Q: The target is the endoribonuclease YbeY from Alphaproteobacteria.

Target sequence: MPDNPVILSVDLRIEDDGWSVALDDCEAIIETALEAAAQKTGESGLVEVLLTNDAEMQTLNAQWRGKDKPTDVLSFPAEGASMPGMQTFLGDLALGLDVAKADSDKLGRDFRLHVMHLLVHGFLHLLGYDHMSDDEANTMEGLEAQILAPLGLPDPYGDAA

Starting minibinder: SDEDNYRAHQKSKSIKRVLKFIEENAKSGKLNKDLAKSFKKTFSEKAKEVAEAIKKLEDPKLKKDYEDSLKETIEKAKKLLN

Structure prediction before any mutation:
């Protein structure tokens, strides 16, 4: 029988110790969220994840998105070379602590669950999902809800009570 | 343009990932002559694509930095692939 499992590898870099204070189990949270997204979409590969601060997010946002302000998540889809037999590189995700925390507070959402949503959202962008039209947004948001529901966030786009 | 800068950056990262993959195969003993020949052909093609993306850069200092990085990557890959 062919063995064809979905295999996701995560390369995590934490560049702000505040992440460990805010989330004791950062690595487990990231692996859980991204593995669930990979299993649901059927996509295998490597994702590099950077957990960082507002200053670094502002620098990345300005440099690559033309927006000189911090943000909660940035997705950098892979472009370029691969080799036969090489693990597919899906791209980079960067998360900023303070904006993500402020947004979770506004939503009344547990910070752990909010971070999982950002990771799933960012992962789908690495795969080429988008929300430029209503149809694209409905598809992407529906997939996010399906991935996140078993993780404890069944309605990520519903307003929190 | 910002798009040209982003593309050159991403393609430059990608060829460095290819170099790392070649290094891993060499270290593990999986890089036999047939595989090295195949990798050399594919690597050369991809290196040309990266060079073309770098050519589009307008900032001479940035362009030179990417060109120097690509030269180093090519030299390392040639050493491993003979």
């Amino acid at each position: 029988m062919p063995d064809n499992p979905v295999i996701l590898s995560v390369d995590l870099r934490i560049e702000d110790d505040g992440w460990s204070v805010a989330l004791d189990d950062c690595e487990a949270i990231i692996e859980t969220a991204l593995e669930a997204a990979a299993q649901k979409t059927g996509e295998s590969g490597l994702v590099e994840v950077l957990l960082t601060n507002d200053a670094e997010m502002q620098t990345l946002n300005a440099q690559w998105r033309g927006k000189d302000k911090p943000t909660d998540v940035l997705s950098f889809p892979a472009e370029g070379a691969s080799m036969p037999g090489m693990q597919t590189f899906l791209g980079d995700l960067a998360l900023g602590l303070d904006v993500a925390k402020a947004d979770s507070d506004k939503l009344g959402r547990d910070f752990r669950l909010h971070v999982m949503h950002l990771l799933v959202h960012g992962f789908l962008h690495l795969l080429g999902y988008d929300h430029m039209s209503d149809d694209e947004a409905n598809t992407m948001e529906g997939l996010e809800a399906q991935i996140l529901a078993p993780l404890g966030l069944p309605d990520p786009y519903g307003d929190a009570a | 343009s910002d798009e040209d800068n982003y593309r050159a950056h991403q393609k430059s990262k990608s060829i460095k990932r290819v170099l790392k993959f070649i290094e891993e195969n060499a270290k593990s003993g999986k890089l036999n002559k047939d595989l090295a020949k195949s990798f050399k052909k594919t690597f050369s093609e991809k290196a040309k694509e990266v060079a073309e993306a770098i050519k589009k850069l307008e900032d001479p200092k940035l362009k030179k930095d990417y060109e120097d990085s690509l030269k180093e990557t090519i030299e390392k890959a040639k050493k491993l692939l003979n």

A: All structures and outcomes discussed here are computed predictions, with no experimental measurement behind them.

Q: The first candidate carries K46I, in the binder's second helix, where the lysine rests against the target's A81. How does it fare?

A: The mutation is predicted to be beneficial, and this candidate becomes the baseline. I46 touches both A81 and S82 in a target loop, while the binder's V18 gives up its contact with that alanine. A compact hydrophobic side chain probably suits this uncharged stretch better than a long, charged one.

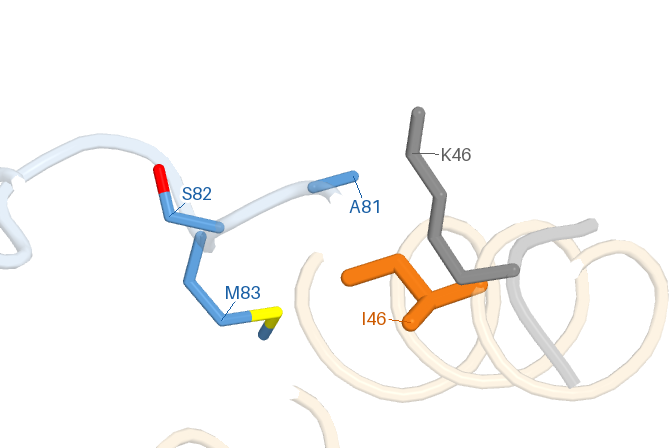
K46I is shown beside target A81, S82 and M83, with the old side chain in gray, the new one in orange and target residues in blue. Here and below, any dashes link polar atoms that lie close in one sampled model; only those that persist from model to model count as bonds in the text.

Q: In the binder's first helix, Q10 lies against the target's E79. What does Q10S do?

A: Predicted binding is reduced, so glutamine stays. Serine still touches target E79 and forms a hydrogen bond to its backbone, but binder S14 loses its hydrogen bond to the backbone of target A81. The longer glutamine may fill this part of the interface better.

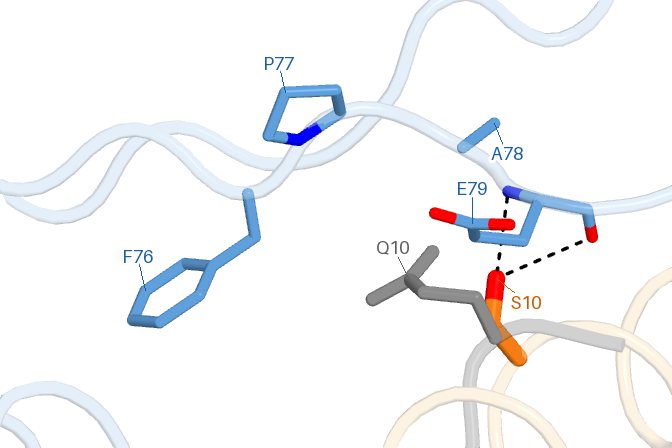
Q10S is shown with target F76, P77, A78 and E79.

Q: Further along that helix, V18 contacts the target's M83 and M86. What about V18I?

A: It is predicted to be neutral, and the baseline keeps valine. Isoleucine reaches the same two methionines, while binder S14 loses contact with target G80. The extra carbon apparently adds nothing useful.

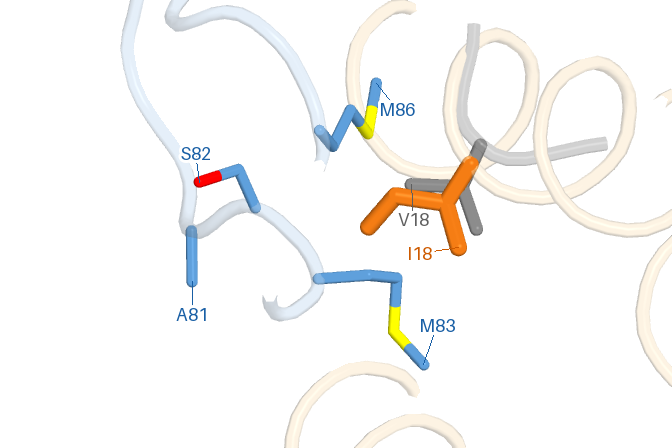
V18I appears next to target A81, S82, M83 and M86.

Q: Suppose K11Y and R17F are combined in the first helix. Binder K11 only grazes target E79 and G80, while R17 lies against target F89 and E48, forming a salt bridge with the latter.

A: That candidate scores below the baseline, and neither mutation is kept. Y11 settles against target E79 and G80, and F17 meets target L46, E48 and F89. The added packing may not repay the lost salt bridge, though this pair cannot show which mutation is responsible.

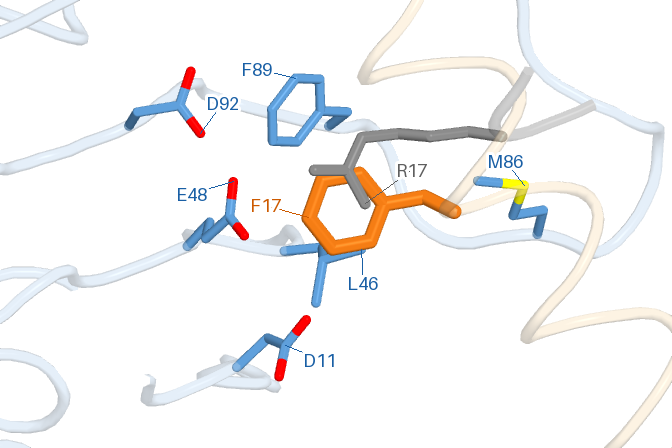
R17F is shown among target residues including L46, E48, M86 and F89.

Q: Near the binder's N terminus, D2 makes no lasting contact with the target. What happens with D2I?

A: There is a predicted gain, and I2 joins I46 in the baseline. The isoleucine sits against W64, on a target helix that the binder's Y6 and H9 already touch in the starting design. A broad tryptophan ring is plausibly a better partner for a hydrocarbon side chain than for a carboxylate.

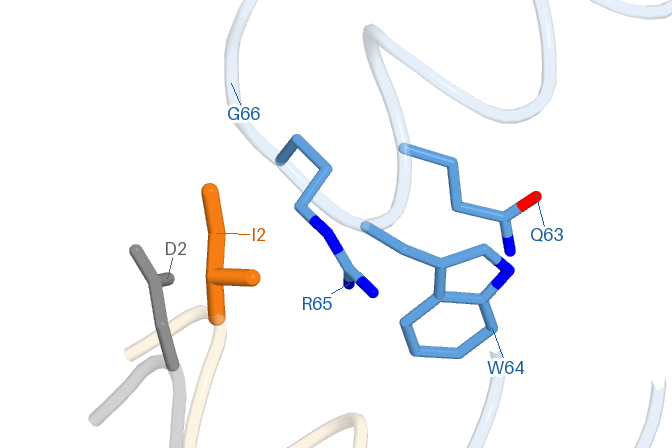
D2I is drawn with target Q63, W64, R65 and G66.

Q: How about V18A, shortening the binder valine that touches target M83 and M86?

A: Predicted binding is essentially unchanged, so the baseline stays as it is. Alanine touches only M83, and binder S14 loses its hydrogen bond to target A81. However, binder R17 now reaches target M86, and binder F39 and T42 reach target P84. The loop seems to settle differently, with gains offsetting losses.

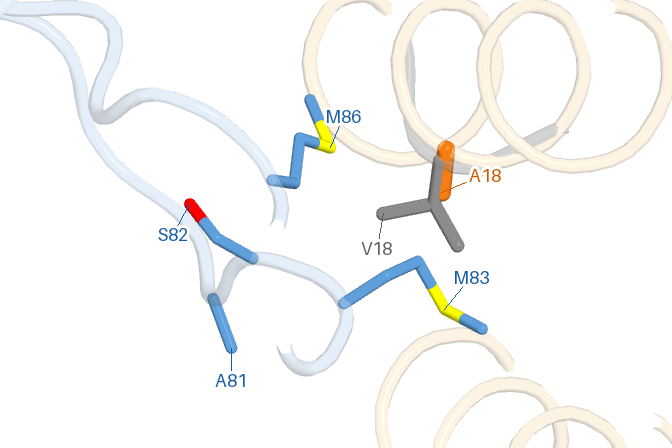
V18A is shown against target A81, S82, M83 and M86.

Q: K13, in the binder's first helix, forms a salt bridge with D92 on a target strand. What is the effect of K13H?

A: It is predicted to be deleterious, and lysine is retained. Histidine touches target F89, but the salt bridge is gone. Being shorter and mostly uncharged, it probably cannot replace lysine as a partner for the aspartate.

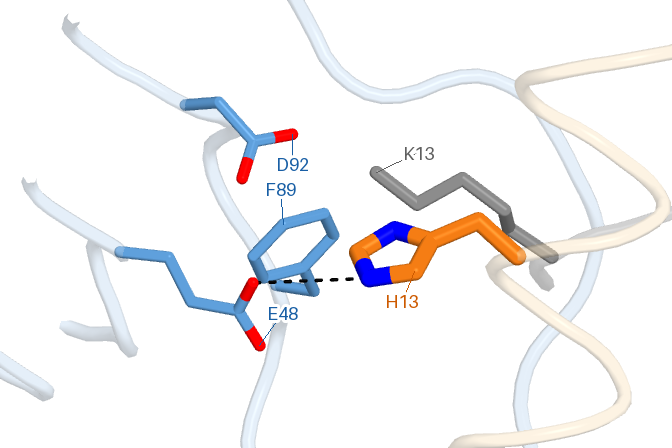
K13H appears with target E48, F89 and D92.

Q: The same helix has a salt bridge from R7 to the target's E79. How does R7K compare?

A: It scores about level with the baseline and is not adopted. Lysine keeps the positive charge but only brushes E79. Since the bridge disappears at no evident cost, it probably contributes little, as is common for ion pairs exposed to water.

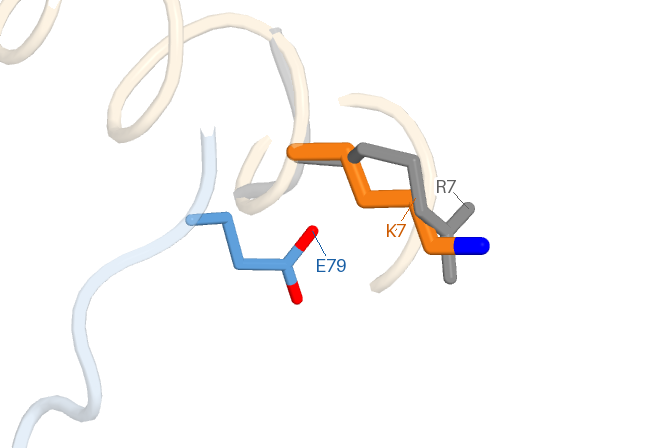
R7K is shown near target E79.

Q: And V18L, at the binder position that contacts target M83 and M86?

A: The predicted loss is large, so valine remains. Leucine touches both methionines, and binder S14 loses contact with target G80. The neutral isoleucine shows the same pattern, so the contacts do not explain the difference. One possibility is that leucine, which branches farther from the backbone, puts bulk where the loop cannot accommodate it.

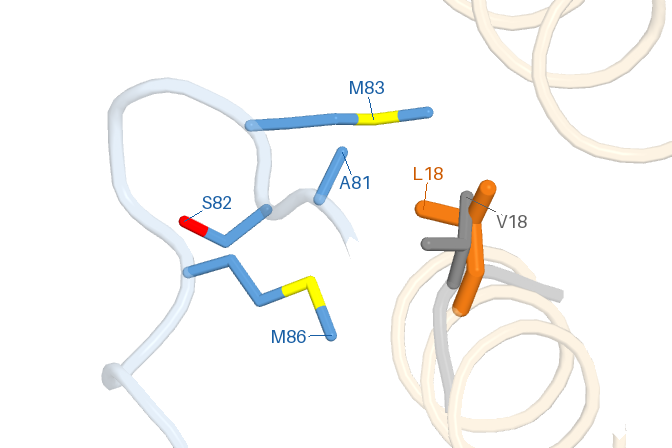
V18L is drawn beside target A81, S82, M83 and M86.

Q: What does R17F do by itself? In the baseline, this binder arginine pairs with target E48 and leans on target F89.

A: Predicted binding is reduced, and the mutation is dropped. Phenylalanine contacts target L46, E48 and F89. Binder K13 picks up a salt bridge to E48 and binder Q10 gains hydrogen bonds to the target backbone, while binder S14 loses its own. Both candidates with F17 fall short, which suggests that arginine better suits a patch mixing an acid with an aromatic ring.

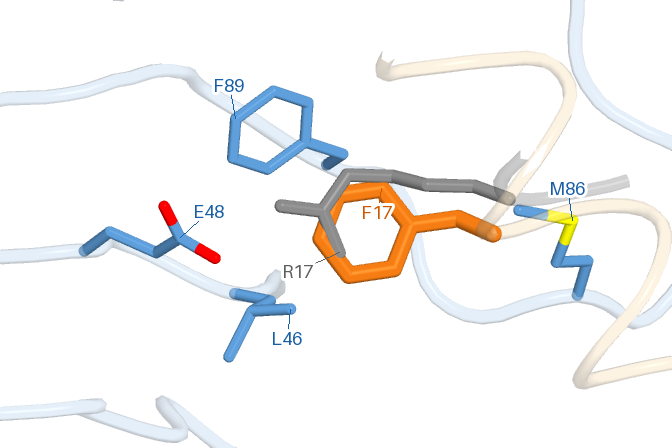
R17F is shown with target L46, E48, M86 and F89.

Q: Take S14N with F21V, both in the first helix. Binder S14 touches target G80 and hydrogen-bonds to the backbone of A81, while binder F21 covers target M83, G85 and M86.

A: This candidate scores far below the baseline and is set aside. Asparagine preserves the serine's contacts, whereas valine reaches only M86. That points toward the loss of the aromatic ring's coverage of the loop, although neither mutation is isolated here.

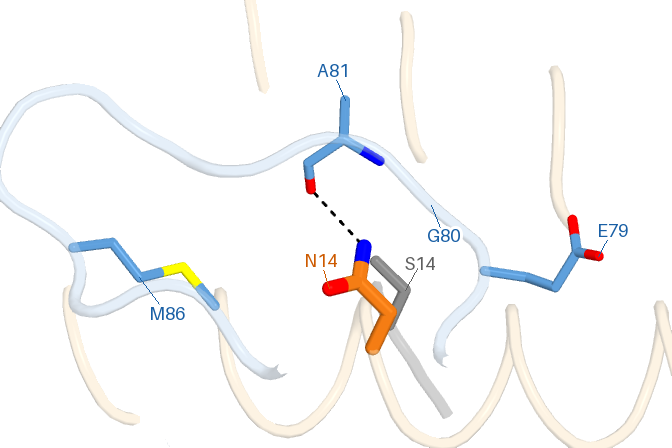
S14N appears alongside target E79, G80, A81 and M86.

Q: What if F21V is paired with I46L instead? That changes the binder's ring over target M83, G85 and M86, and its isoleucine against target A81 and S82.

A: The pair is predicted to be strongly deleterious, and the baseline stands. The binder cannot be placed reliably on the target, so there are no new contacts to interpret. F21V is common to two large losses, which makes it suspect, but I46L may also contribute.

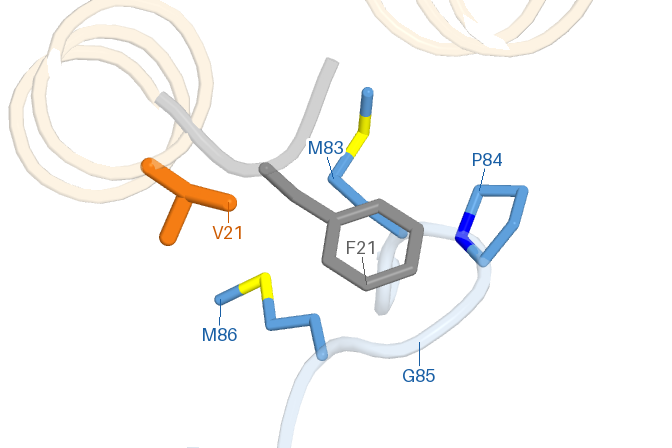
F21V is shown with target M83, P84, G85 and M86.

Q: Another candidate combines S14Q and F21R, replacing the binder serine at target G80 and A81 and the phenylalanine at target M83, G85 and M86. What is predicted?

A: Predicted binding is greatly reduced, and both mutations are discarded. Again, no dependable bound arrangement emerges. Glutamine might crowd the loop backbone, and charged arginine might be a poor match for the methionines, but the two effects cannot be separated.

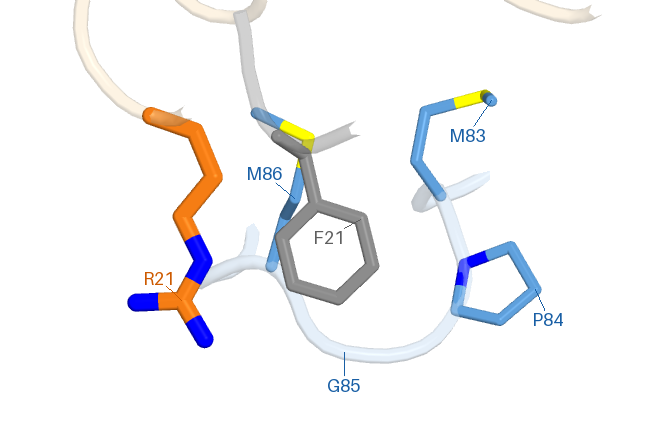
F21R is drawn near target M83, P84, G85 and M86.

Q: Binder K11 makes only glancing contact with target E79 and G80. How does K11A do?

A: It brings a predicted loss, so lysine stays. Alanine has no consistent target contact, and binder R17 loses its salt bridge to target E48. The local contacts explain little, though lysine's length or its charge near E79 may help indirectly.

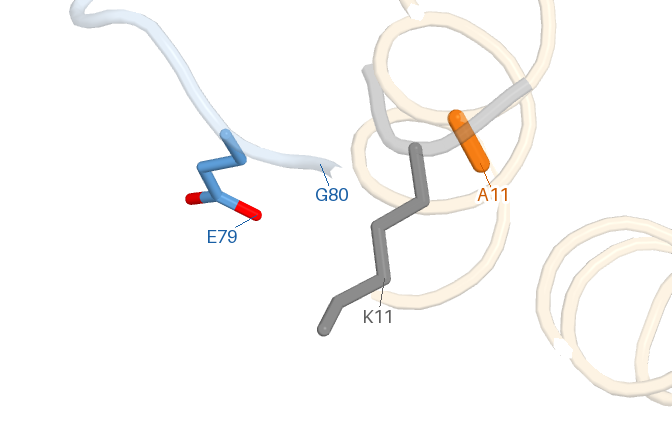
K11A is shown beside target E79 and G80.

Q: What about Q10R, replacing the binder glutamine that rests on target E79?

A: It scores below the baseline and is not kept. Arginine hydrogen-bonds to the backbone of target F76 and P77, touches F76 and E79, and forms a salt bridge with target D92. These added contacts do not account for the result. Perhaps burying the charge is costly, or it competes with binder K13 for D92. With serine also falling short, glutamine may offer a suitable size without a charge.

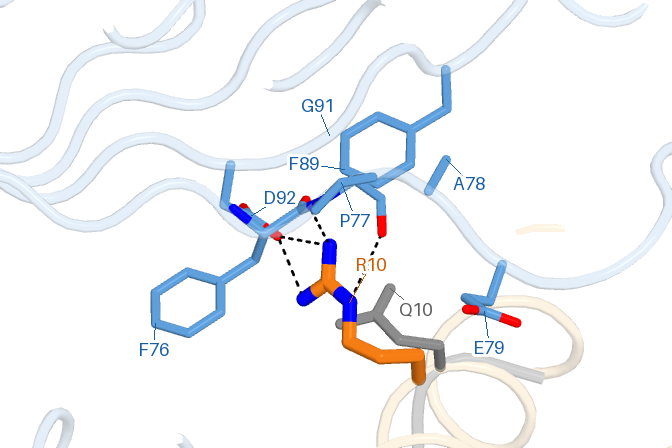
Q10R appears among target residues including F76, P77, E79 and D92.

Q: Consider R7E together with V18A. Binder R7 has its salt bridge to target E79, and binder V18 touches target M83 and M86.

A: Predicted binding is improved, and both mutations enter the baseline. E7 sits close to the like-charged target E79, which would ordinarily be unfavorable, and A18 touches only target M83. Binder K11, R17 and F39 gain contacts with target G80, M86 and P84, respectively, while binder S14 loses its hydrogen bond. Because V18A alone is neutral, R7E appears to matter, at least alongside alanine, but its own contacts do not explain why.

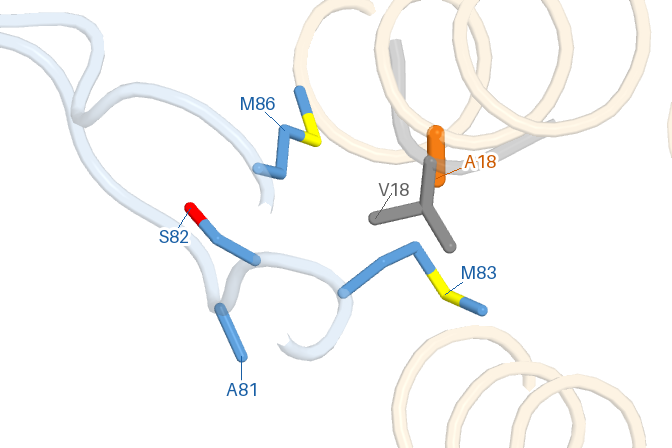
V18A is drawn with target A81, S82, M83 and M86.

Q: On that baseline, binder I2 lies against target W64. What does I2L change?

A: The mutation is predicted to be neutral, and isoleucine is retained. Leucine only skims target Q63, W64, R65 and G66. Close packing may therefore matter less here than having a hydrophobic residue in place of the original aspartate.

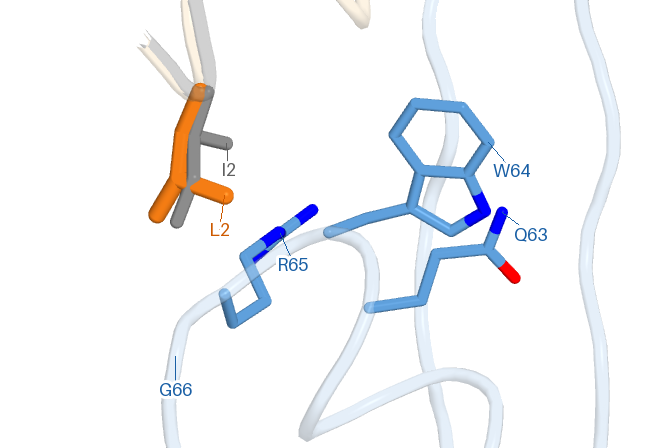
I2L is shown next to target Q63, W64, R65 and G66.

Q: Which candidate ranks highest overall?

A: The one carrying D2I, R7E, V18A and K46I. It scores far above the starting design, and its interface is predicted with confidence.

Its sequence: SIEDNYEAHQKSKSIKRALKFIEENAKSGKLNKDLAKSFKKTFSEIAKEVAEAIKKLEDPKLKKDYEDSLKETIEKAKKLLN

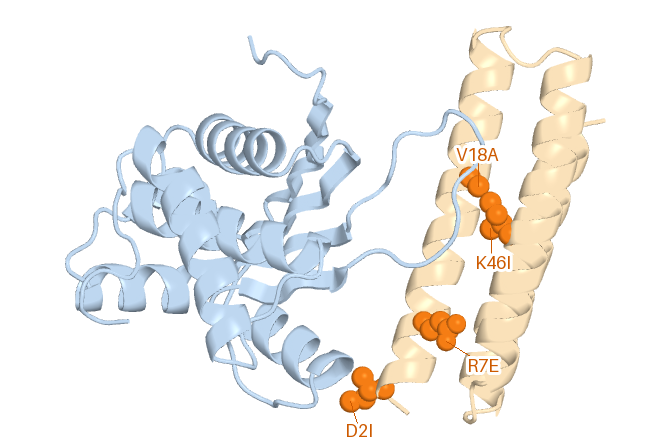
The whole complex is shown with the target in pale blue, the binder in pale orange and side chains that differ from the start as orange spheres.

Q: What does this target want from a binder?

A: The predictions favor hydrophobic coverage of two areas. At the target loop from A81 to M86, binder A18, F21, I22, F39, T42 and F43 gather around the target's M83, and binder I46 covers A81 and S82. At the target's W64, binder Y6 and H9 are joined by an aliphatic residue at position 2. Between these areas, the preferred binder residues are polar: glutamine at 10 and lysine at 11 by target E79, lysine at 13 for target D92, and arginine at 17 against target F89 and M86.

Binder position 18 accepts alanine, valine or isoleucine, but leucine is best avoided. Position 7 does not need its salt bridge, and glutamate is favored there in combination with A18. Keeping the aromatic F21 and the small S14 looks prudent, though that evidence comes only from paired mutations. Extra contacts alone are no reason to accept a mutation, since arginine at 10 and phenylalanine at 17 both touch more of the target and still reduce predicted binding.